# A nanobody against a DUF86 domain-containing protein

A tyrosine stands near the end of a helix in our target, a DUF86 domain-containing protein, just ahead of a loop bearing a leucine and a glutamate. This is where a 119-residue nanobody is modelled to bind. All structures and binding outcomes described here are computational predictions, not measurements.

The target sequence, possibly one domain of the full protein: MKNDLLYVSNIQESIEAIESYTLEGKETFMQTRMIQDAVIRNFEVIGEATKRLSPEFRANLALFRYYCP

The starting nanobody: QVQLVESGGGLVQAGGSLRLSCAASGSTSNIKYTGWYRQAPGKQRELVATIISNGSTLYADSVKGRFTISRDNAKNTVYLQMNSLKPEDTAVYYCRHYLKEGRSIESYWGQGTQVTVSS

Backbone model:
Amino acid sequence: MKNDLLYVSNIQESIEAIESYTLEGKETFMQTRMIQDAVIRNFEVIGEATKRLSPEFRANLALFRYYCP
Amino acid sequence: QVQLVESGGGLVQAGGSLRLSCAASGSTSNIKYTGWYRQAPGKQRELVATIISNGSTLYADSVKGRFTISRDNAKNTVYLQMNSLKPEDTAVYYCRHYLKEGRSIESYWGQGTQVTVSS
Repeated sequence: MKNDLLYVSNIQESIEAIESYTLEGKETFMQTRMIQDAVIRNFEVIGEATKRLSPEFRANLALFRYYCP
Repeated sequence: QVQLVESGGGLVQAGGSLRLSCAASGSTSNIKYTGWYRQAPGKQRELVATIISNGSTLYADSVKGRFTISRDNAKNTVYLQMNSLKPEDTAVYYCRHYLKEGRSIESYWGQGTQVTVSS
């Protein structure tokens, strides 16, 4: 439980980085390998941090989706 | 409104160094992404280096290990330190800031600064 806030913070930071790296738009992203690589690395951080969330935290996220349509 | 002024360009011998500055003025809160670009004669403008608000940086392969982008928030200035310069680095260098105001994305270019590297 105490580590879940760290993992959520890492997820949020990586989402913000992806948003920043894609601000130039789709064409630039498709043509620019260093931006593509940075976006991919940030998705990998998100995936890893998500796997490390406690089962309790993940269960609460599932309930939140059902009750906040 | 944001105004950008590049400086620090000039003529330098191969192997030398220059530091470019991109000074920002105006409403400079919420800058999310800064890029340094270059355009050599007859070529397309290319992205050379980026820095984002969390301090993460990216570099084109052609400059990696030689160029360093950095930011001084107190001066609202982004720098490009260019070391081990090669004639192939000769170009006009531009900075560009992207800002997000609510859901609006705005960007601003500087006027450019010439870098010429002689062999």

Numbering runs sequentially along each chain, with no antibody scheme. The tyrosine is target Y21, flanked by the binder's Y33 in CDR1 and I52 and L58 in CDR2. Target L23 meets binder K32 and the CDR3 residues Y98 and I105, while target E24 accepts hydrogen bonds from binder Y33 and framework Y37. Binder L47 and L58 cover target M34 and I35.

All mutations are in the nanobody. Each design is made from, and compared with, the baseline, the best sequence up to that point.

## Design 1: Y33M and I52V

Y33M with I52V is strongly disfavored by the calculation. Y33 lies against target Y21 and hydrogen-bonds to E24, which methionine cannot do, and valine shortens the side chain covering target A17, S20 and Y21. The variant cannot be placed reliably, and either mutation could be responsible.

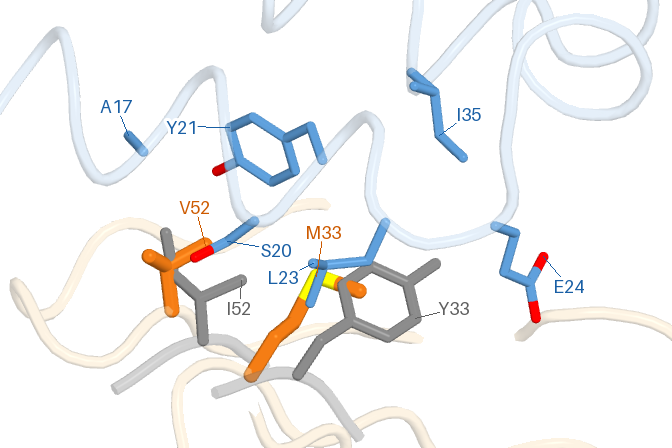
Y33M and I52V near target A17, S20, Y21 and E24, with old side chains gray, new ones orange and target residues blue. The close-ups each come from a single predicted structure, whose polar contacts are dashed; a bond that most other predictions lack is treated as absent in the text.

## Design 2: I105L

I105L lowers predicted affinity. Leucine still meets target L23, and a salt bridge appears between binder R96 and target E24, but binder K32 loses its contact with L23. Since the two side chains are isomers, shape is the likelier issue than size. The starting sequence remains the baseline.

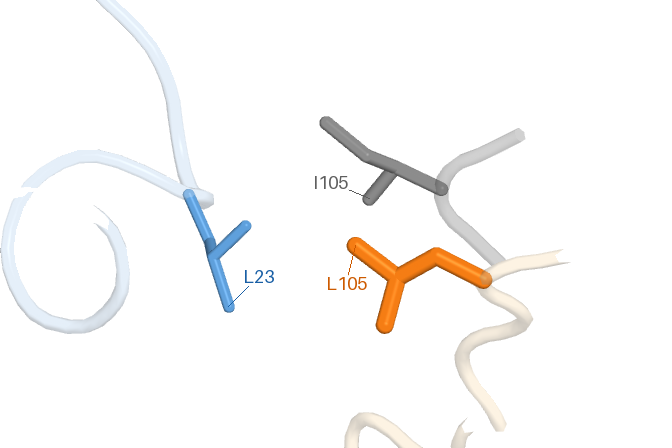
I105L beside target L23.

## Design 3: Y98I and I105W

Together, Y98I and I105W are predicted to be very harmful. Both original residues contact target L23, and Y98 also reaches E24. Removing one ring and adding a larger one nearby may spoil the fit to this loop, but no dependable complex emerges to test that idea.

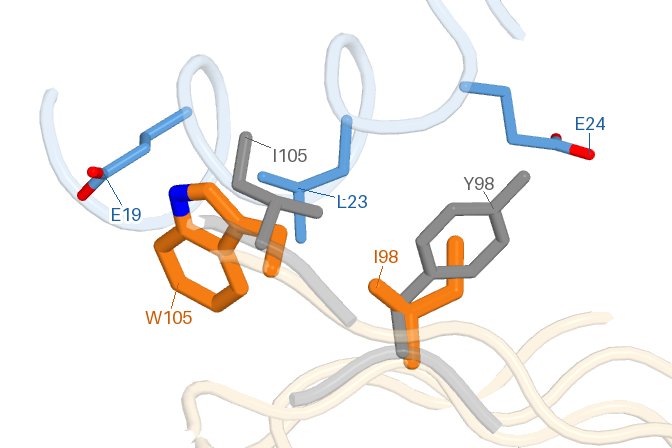
Y98I and I105W with target E19, L23 and E24.

## Design 4: T50G

T50G is computed to be unfavorable. This CDR2 threonine only grazes target Y21 and M34, and glycine makes no consistent contact. Binder A60 gains a contact with M34, but Y33 loses both Y21 and its hydrogen bond to E24, and L58 leaves target A38. I suspect the threonine helps position its neighbors.

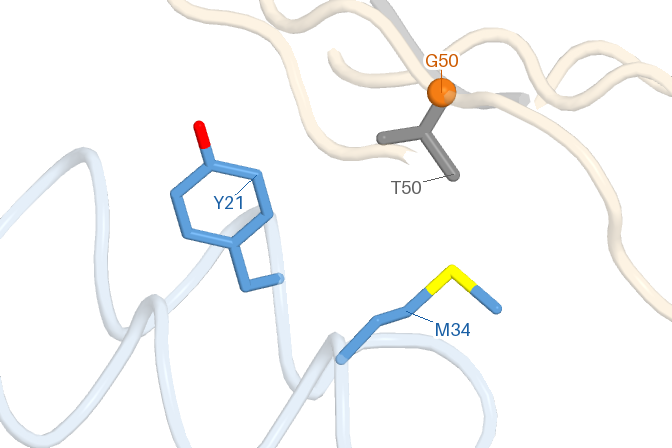
T50G near target Y21 and M34.

## Design 5: Y98F

With Y98F, predicted affinity is higher, and this becomes the baseline. Phenylalanine keeps the contacts with target L23 and E24, so the hydroxyl seems dispensable. Binder R96 also forms a salt bridge with E24. That may contribute, though the same bridge appears in design 2 without a net benefit.

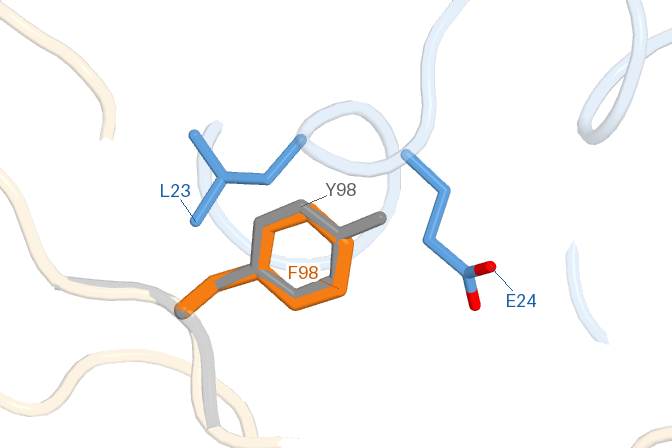
Y98F against target L23 and E24.

## Design 6: I52Y and F98D

The calculation heavily disfavors I52Y with F98D and yields no trustworthy binding mode. Tyrosine adds bulk where I52 meets target A17, S20 and Y21. Aspartate removes the ring beside target L23 and brings a negative charge toward E24. Either could plausibly do the damage.

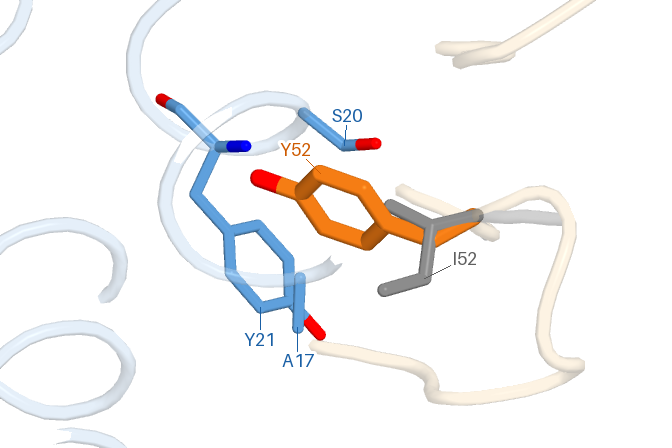
I52Y near target A17, S20 and Y21, with the variant laid onto the earlier design's pose.

## Design 7: I52Y

On its own, I52Y also lowers predicted affinity sharply, again without a reliable complex. Isoleucine sits directly against the target helix at A17, S20 and Y21, where there is probably too little room for a ring. This mutation could account for design 6, leaving the cost of F98D unknown.

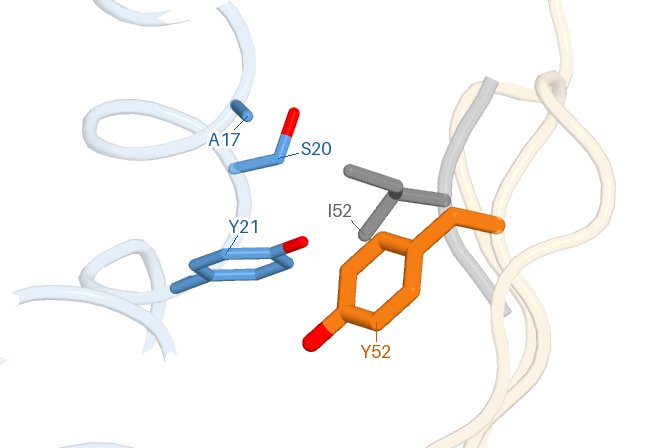
I52Y alongside target A17, S20 and Y21.

## Design 8: S56N

S56N is predicted to be harmless but no help, and is not kept. Serine and asparagine both just brush target Y21 from CDR2. Binder N54 loses a hydrogen bond to target E13, which suggests that this bond contributes little.

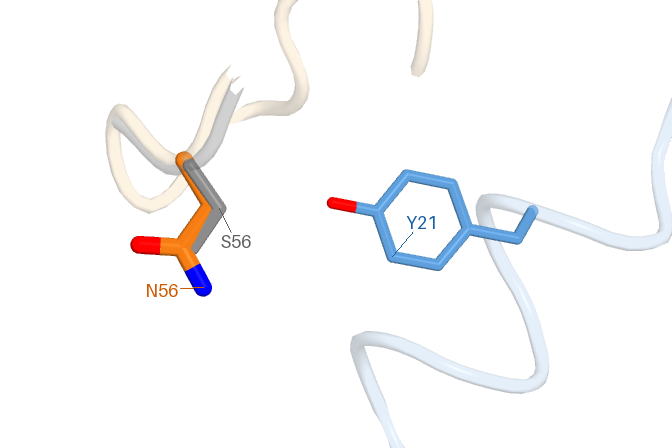
S56N next to target Y21.

## Design 9: Y33W

Y33W is computed to be highly unfavorable, and its position on the target is unresolved. Tryptophan is aromatic and can donate a hydrogen bond, but it is wider than tyrosine and its donor sits elsewhere. It probably cannot reproduce the fit between target Y21 and E24.

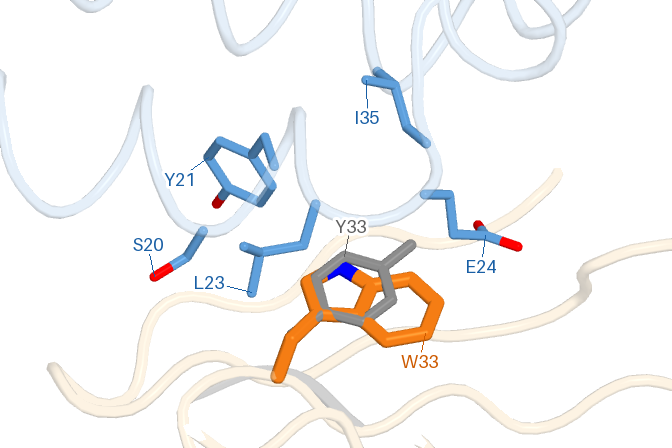
Y33W among target S20, Y21, L23, E24 and I35.

## Design 10: Y33N and Y59V

Predicted affinity falls with Y33N and Y59V. Asparagine hydrogen-bonds to the backbone of target S20 but gives up the tyrosine's contacts with Y21 and E24, while binder T50 settles against Y21. CDR2 position 59 only skims target M34 before and after. Position 33 is thus the likelier cause, although the pair is not separated.

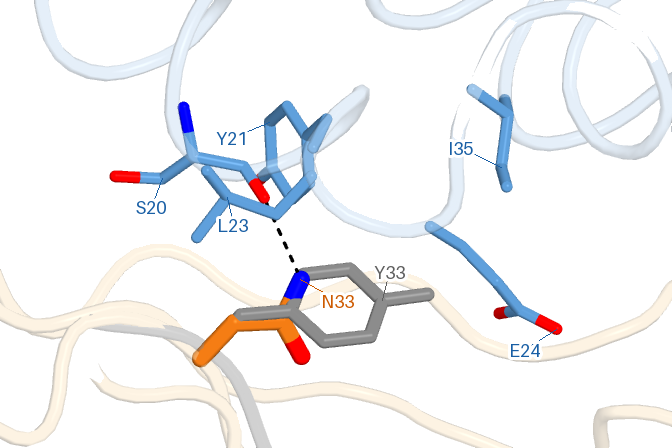
Y33N with target S20, Y21, L23, E24 and I35.

## Design 11: Y33M

Y33M alone is disfavored by the calculation. Methionine keeps a contact with target Y21 and adds L23, but loses E24, so nonpolar contact apparently does not make up for the hydrogen bond. The larger penalty in design 1 may reflect I52V, though that design also had a different baseline.

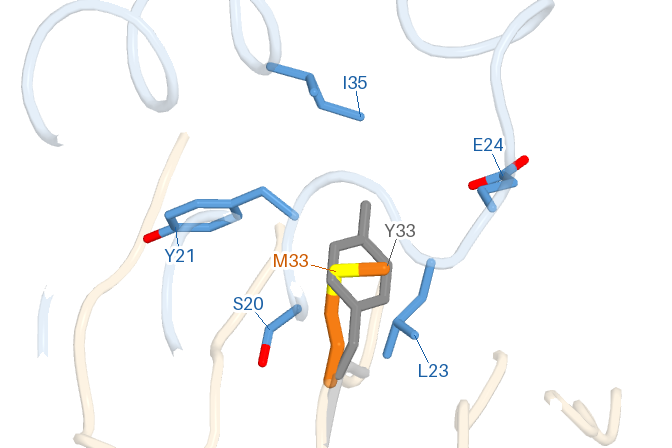
Y33M near target S20, Y21, L23, E24 and I35.

## Design 12: Y33I

Y33I is predicted to be severely harmful, leaving no credible arrangement of the complex. Like methionine, isoleucine offers target E24 no hydrogen bond. It is also shorter and branched near the backbone, which may make it harder to accommodate beside target Y21.

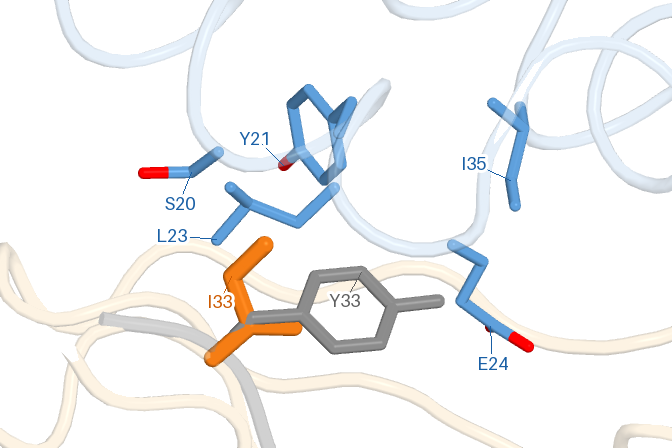
Y33I by target Y21, L23 and E24, with the variant laid onto the earlier design's pose.

## Design 13: K32Q and T50Y

Combining K32Q and T50Y gives a much lower predicted affinity and no reliable placement. In the baseline, K32 lightly touches target S20 and L23, and T50 lightly touches Y21 and M34. A tyrosine at 50 could crowd the middle of the interface, but the loss of the lysine cannot be ruled out as a cause.

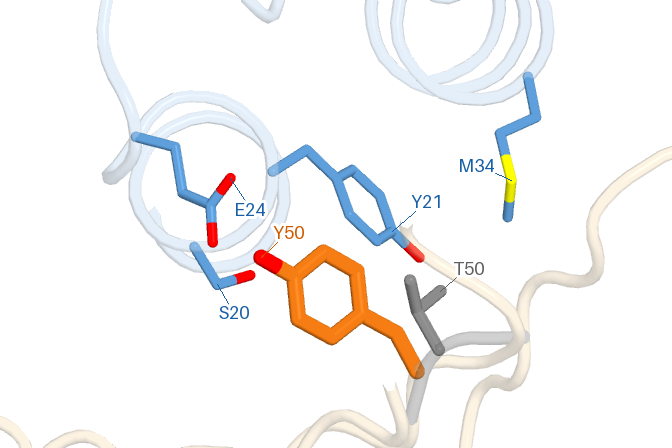
T50Y amid target S20, Y21, E24 and M34.

## Design 14: Y33R

Y33R leaves predicted affinity essentially unchanged, so the baseline keeps its tyrosine. Arginine trades the ring contacts for hydrogen bonds to the backbone of target S20 and Y21 and a salt bridge with E24. Set beside the other substitutions here, this suggests that position 33 needs a donor with the length and shape to reach E24, and that it need not be aromatic.

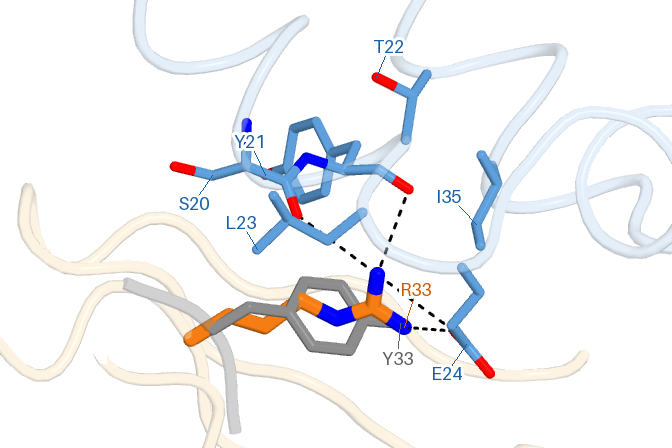
Y33R with target S20, Y21, T22, L23, E24 and I35.

## Design 15: L58A and Y59I

L58A with Y59I is favored by the calculation, and both are carried into the baseline. Leucine contacts target Y21, M34, I35 and A38, whereas alanine only grazes Y21, M34 and A38. Position 59 stays at the fringe of M34. Meanwhile binder Y33 gains a contact with I35, and S56 hydrogen-bonds to Y21 through both backbone and side chain. A smaller residue at 58 may let CDR2 sit closer around Y21, but neither mutation is tested alone.

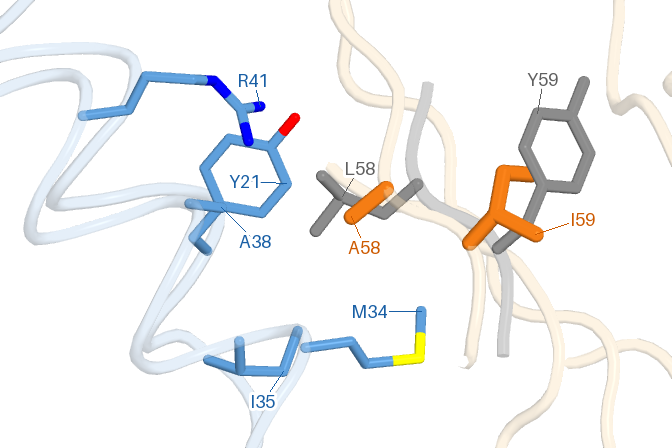
L58A and Y59I facing target Y21, M34, I35, A38 and R41.

## Design 16: I52L and S56G

The pair I52L and S56G is computed to be unfavorable. Leucine retains the contacts with target A17, S20 and Y21, but glycine loses the serine's hydrogen bonds to Y21, and the backbone bond from binder T57 to Y21 goes too. Binder Y33 gains S20 but loses I35, and K32 leaves L23. The weakened network around Y21 points toward S56G, without excluding a cost from I52L.

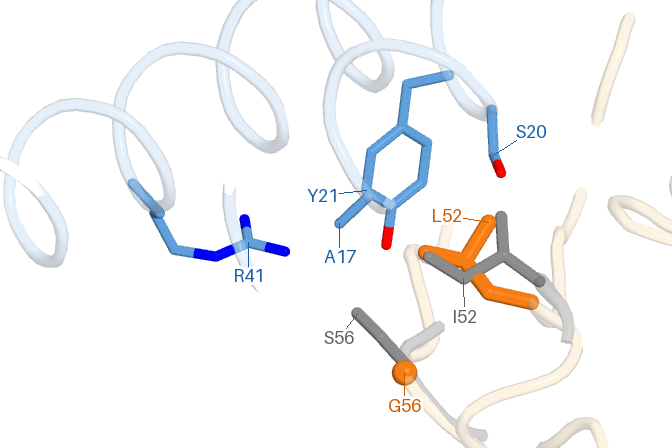
I52L and S56G near target A17, S20, Y21 and R41.

## Design 17: Y33D and N54K

Predicted affinity drops steeply with Y33D and N54K, and the binding mode is uncertain. Aspartate replaces a hydrogen-bond donor to target E24 with a short side chain of the same charge as E24. N54 makes only glancing contact with target E13 and A17. I suspect the aspartate, though the lysine's effect is not isolated.

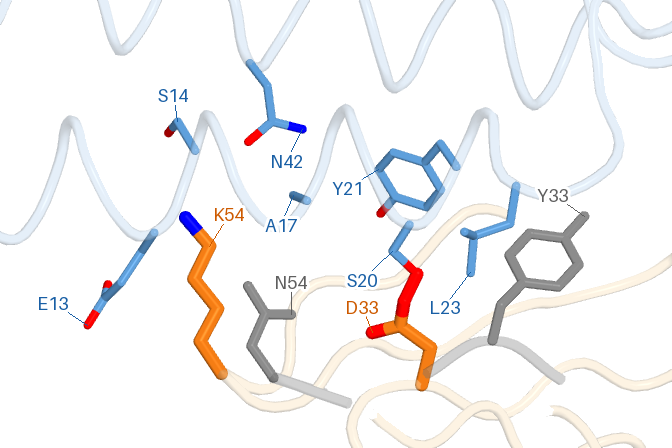
Y33D and N54K with target E13, A17, S20, Y21 and L23.

## Design 18: T57V and I105V

T57V with I105V is computed to be neutral, and the baseline stands. Position 57 hydrogen-bonds to target Y21 and R41 through its backbone, and valine preserves both bonds. V105 still meets target L23. Valine shares isoleucine's beta branch, which may explain why it seems tolerated here while leucine is not.

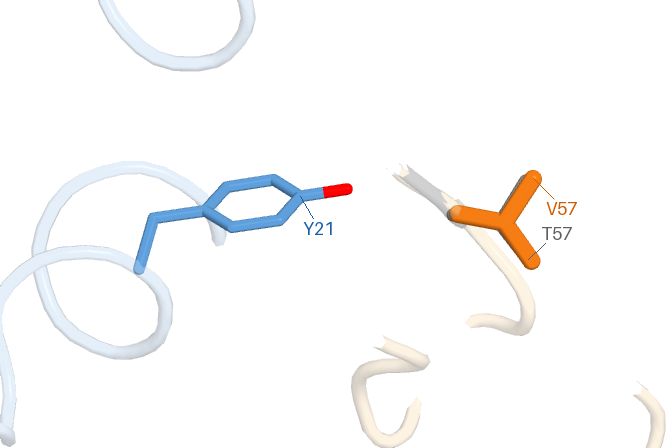
T57V beside target Y21.

## The best design

Design 15 is the best overall. It carries Y98F, L58A and Y59I, its predicted affinity is much higher than that of the starting nanobody, and its interface is modelled with confidence.

Its sequence: QVQLVESGGGLVQAGGSLRLSCAASGSTSNIKYTGWYRQAPGKQRELVATIISNGSTAIADSVKGRFTISRDNAKNTVYLQMNSLKPEDTAVYYCRHFLKEGRSIESYWGQGTQVTVSS

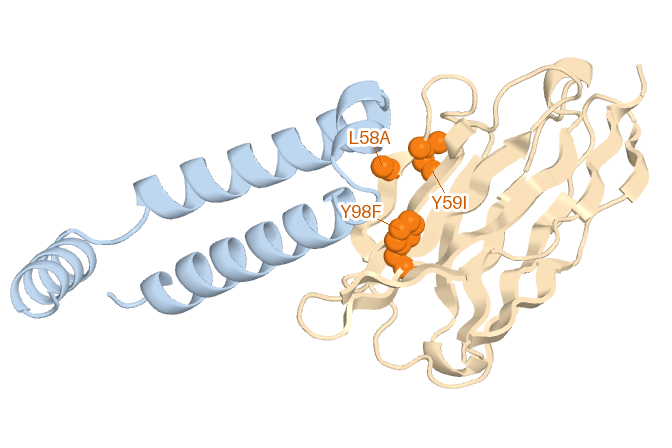
The whole final complex, with the target pale blue, the binder pale orange and side chains that differ from the start as orange spheres.

## What this target wants from a binder

The predictions favor a close fit around target Y21. Binder Y33, T50 and I52 supply the packing, while S56 and the backbone at 57 supply hydrogen bonds. Isoleucine is the best residue seen at 52 and threonine at 50. Alanine at 58 is favored together with isoleucine at 59, so a larger contacting side chain is not always an advantage.

At target E24, the calculations favor hydrogen-bond donors and positive charge: tyrosine or arginine at binder position 33, accompanied by Y37 and R96. Target L23 is best served by phenylalanine at 98 and a beta-branched nonpolar residue at 105, with K32 alongside. Framework L47 covers target M34 and I35, though it, Y37 and R96 are never varied.

The predictions argue against tryptophan, isoleucine or methionine at 33, tyrosine at 52, glycine at 50 and leucine at 105. Aspartate near target E24, asparagine at 33, glycine at 56 and large rings at 50 or 105 also look unwise, but that evidence comes only from paired mutations.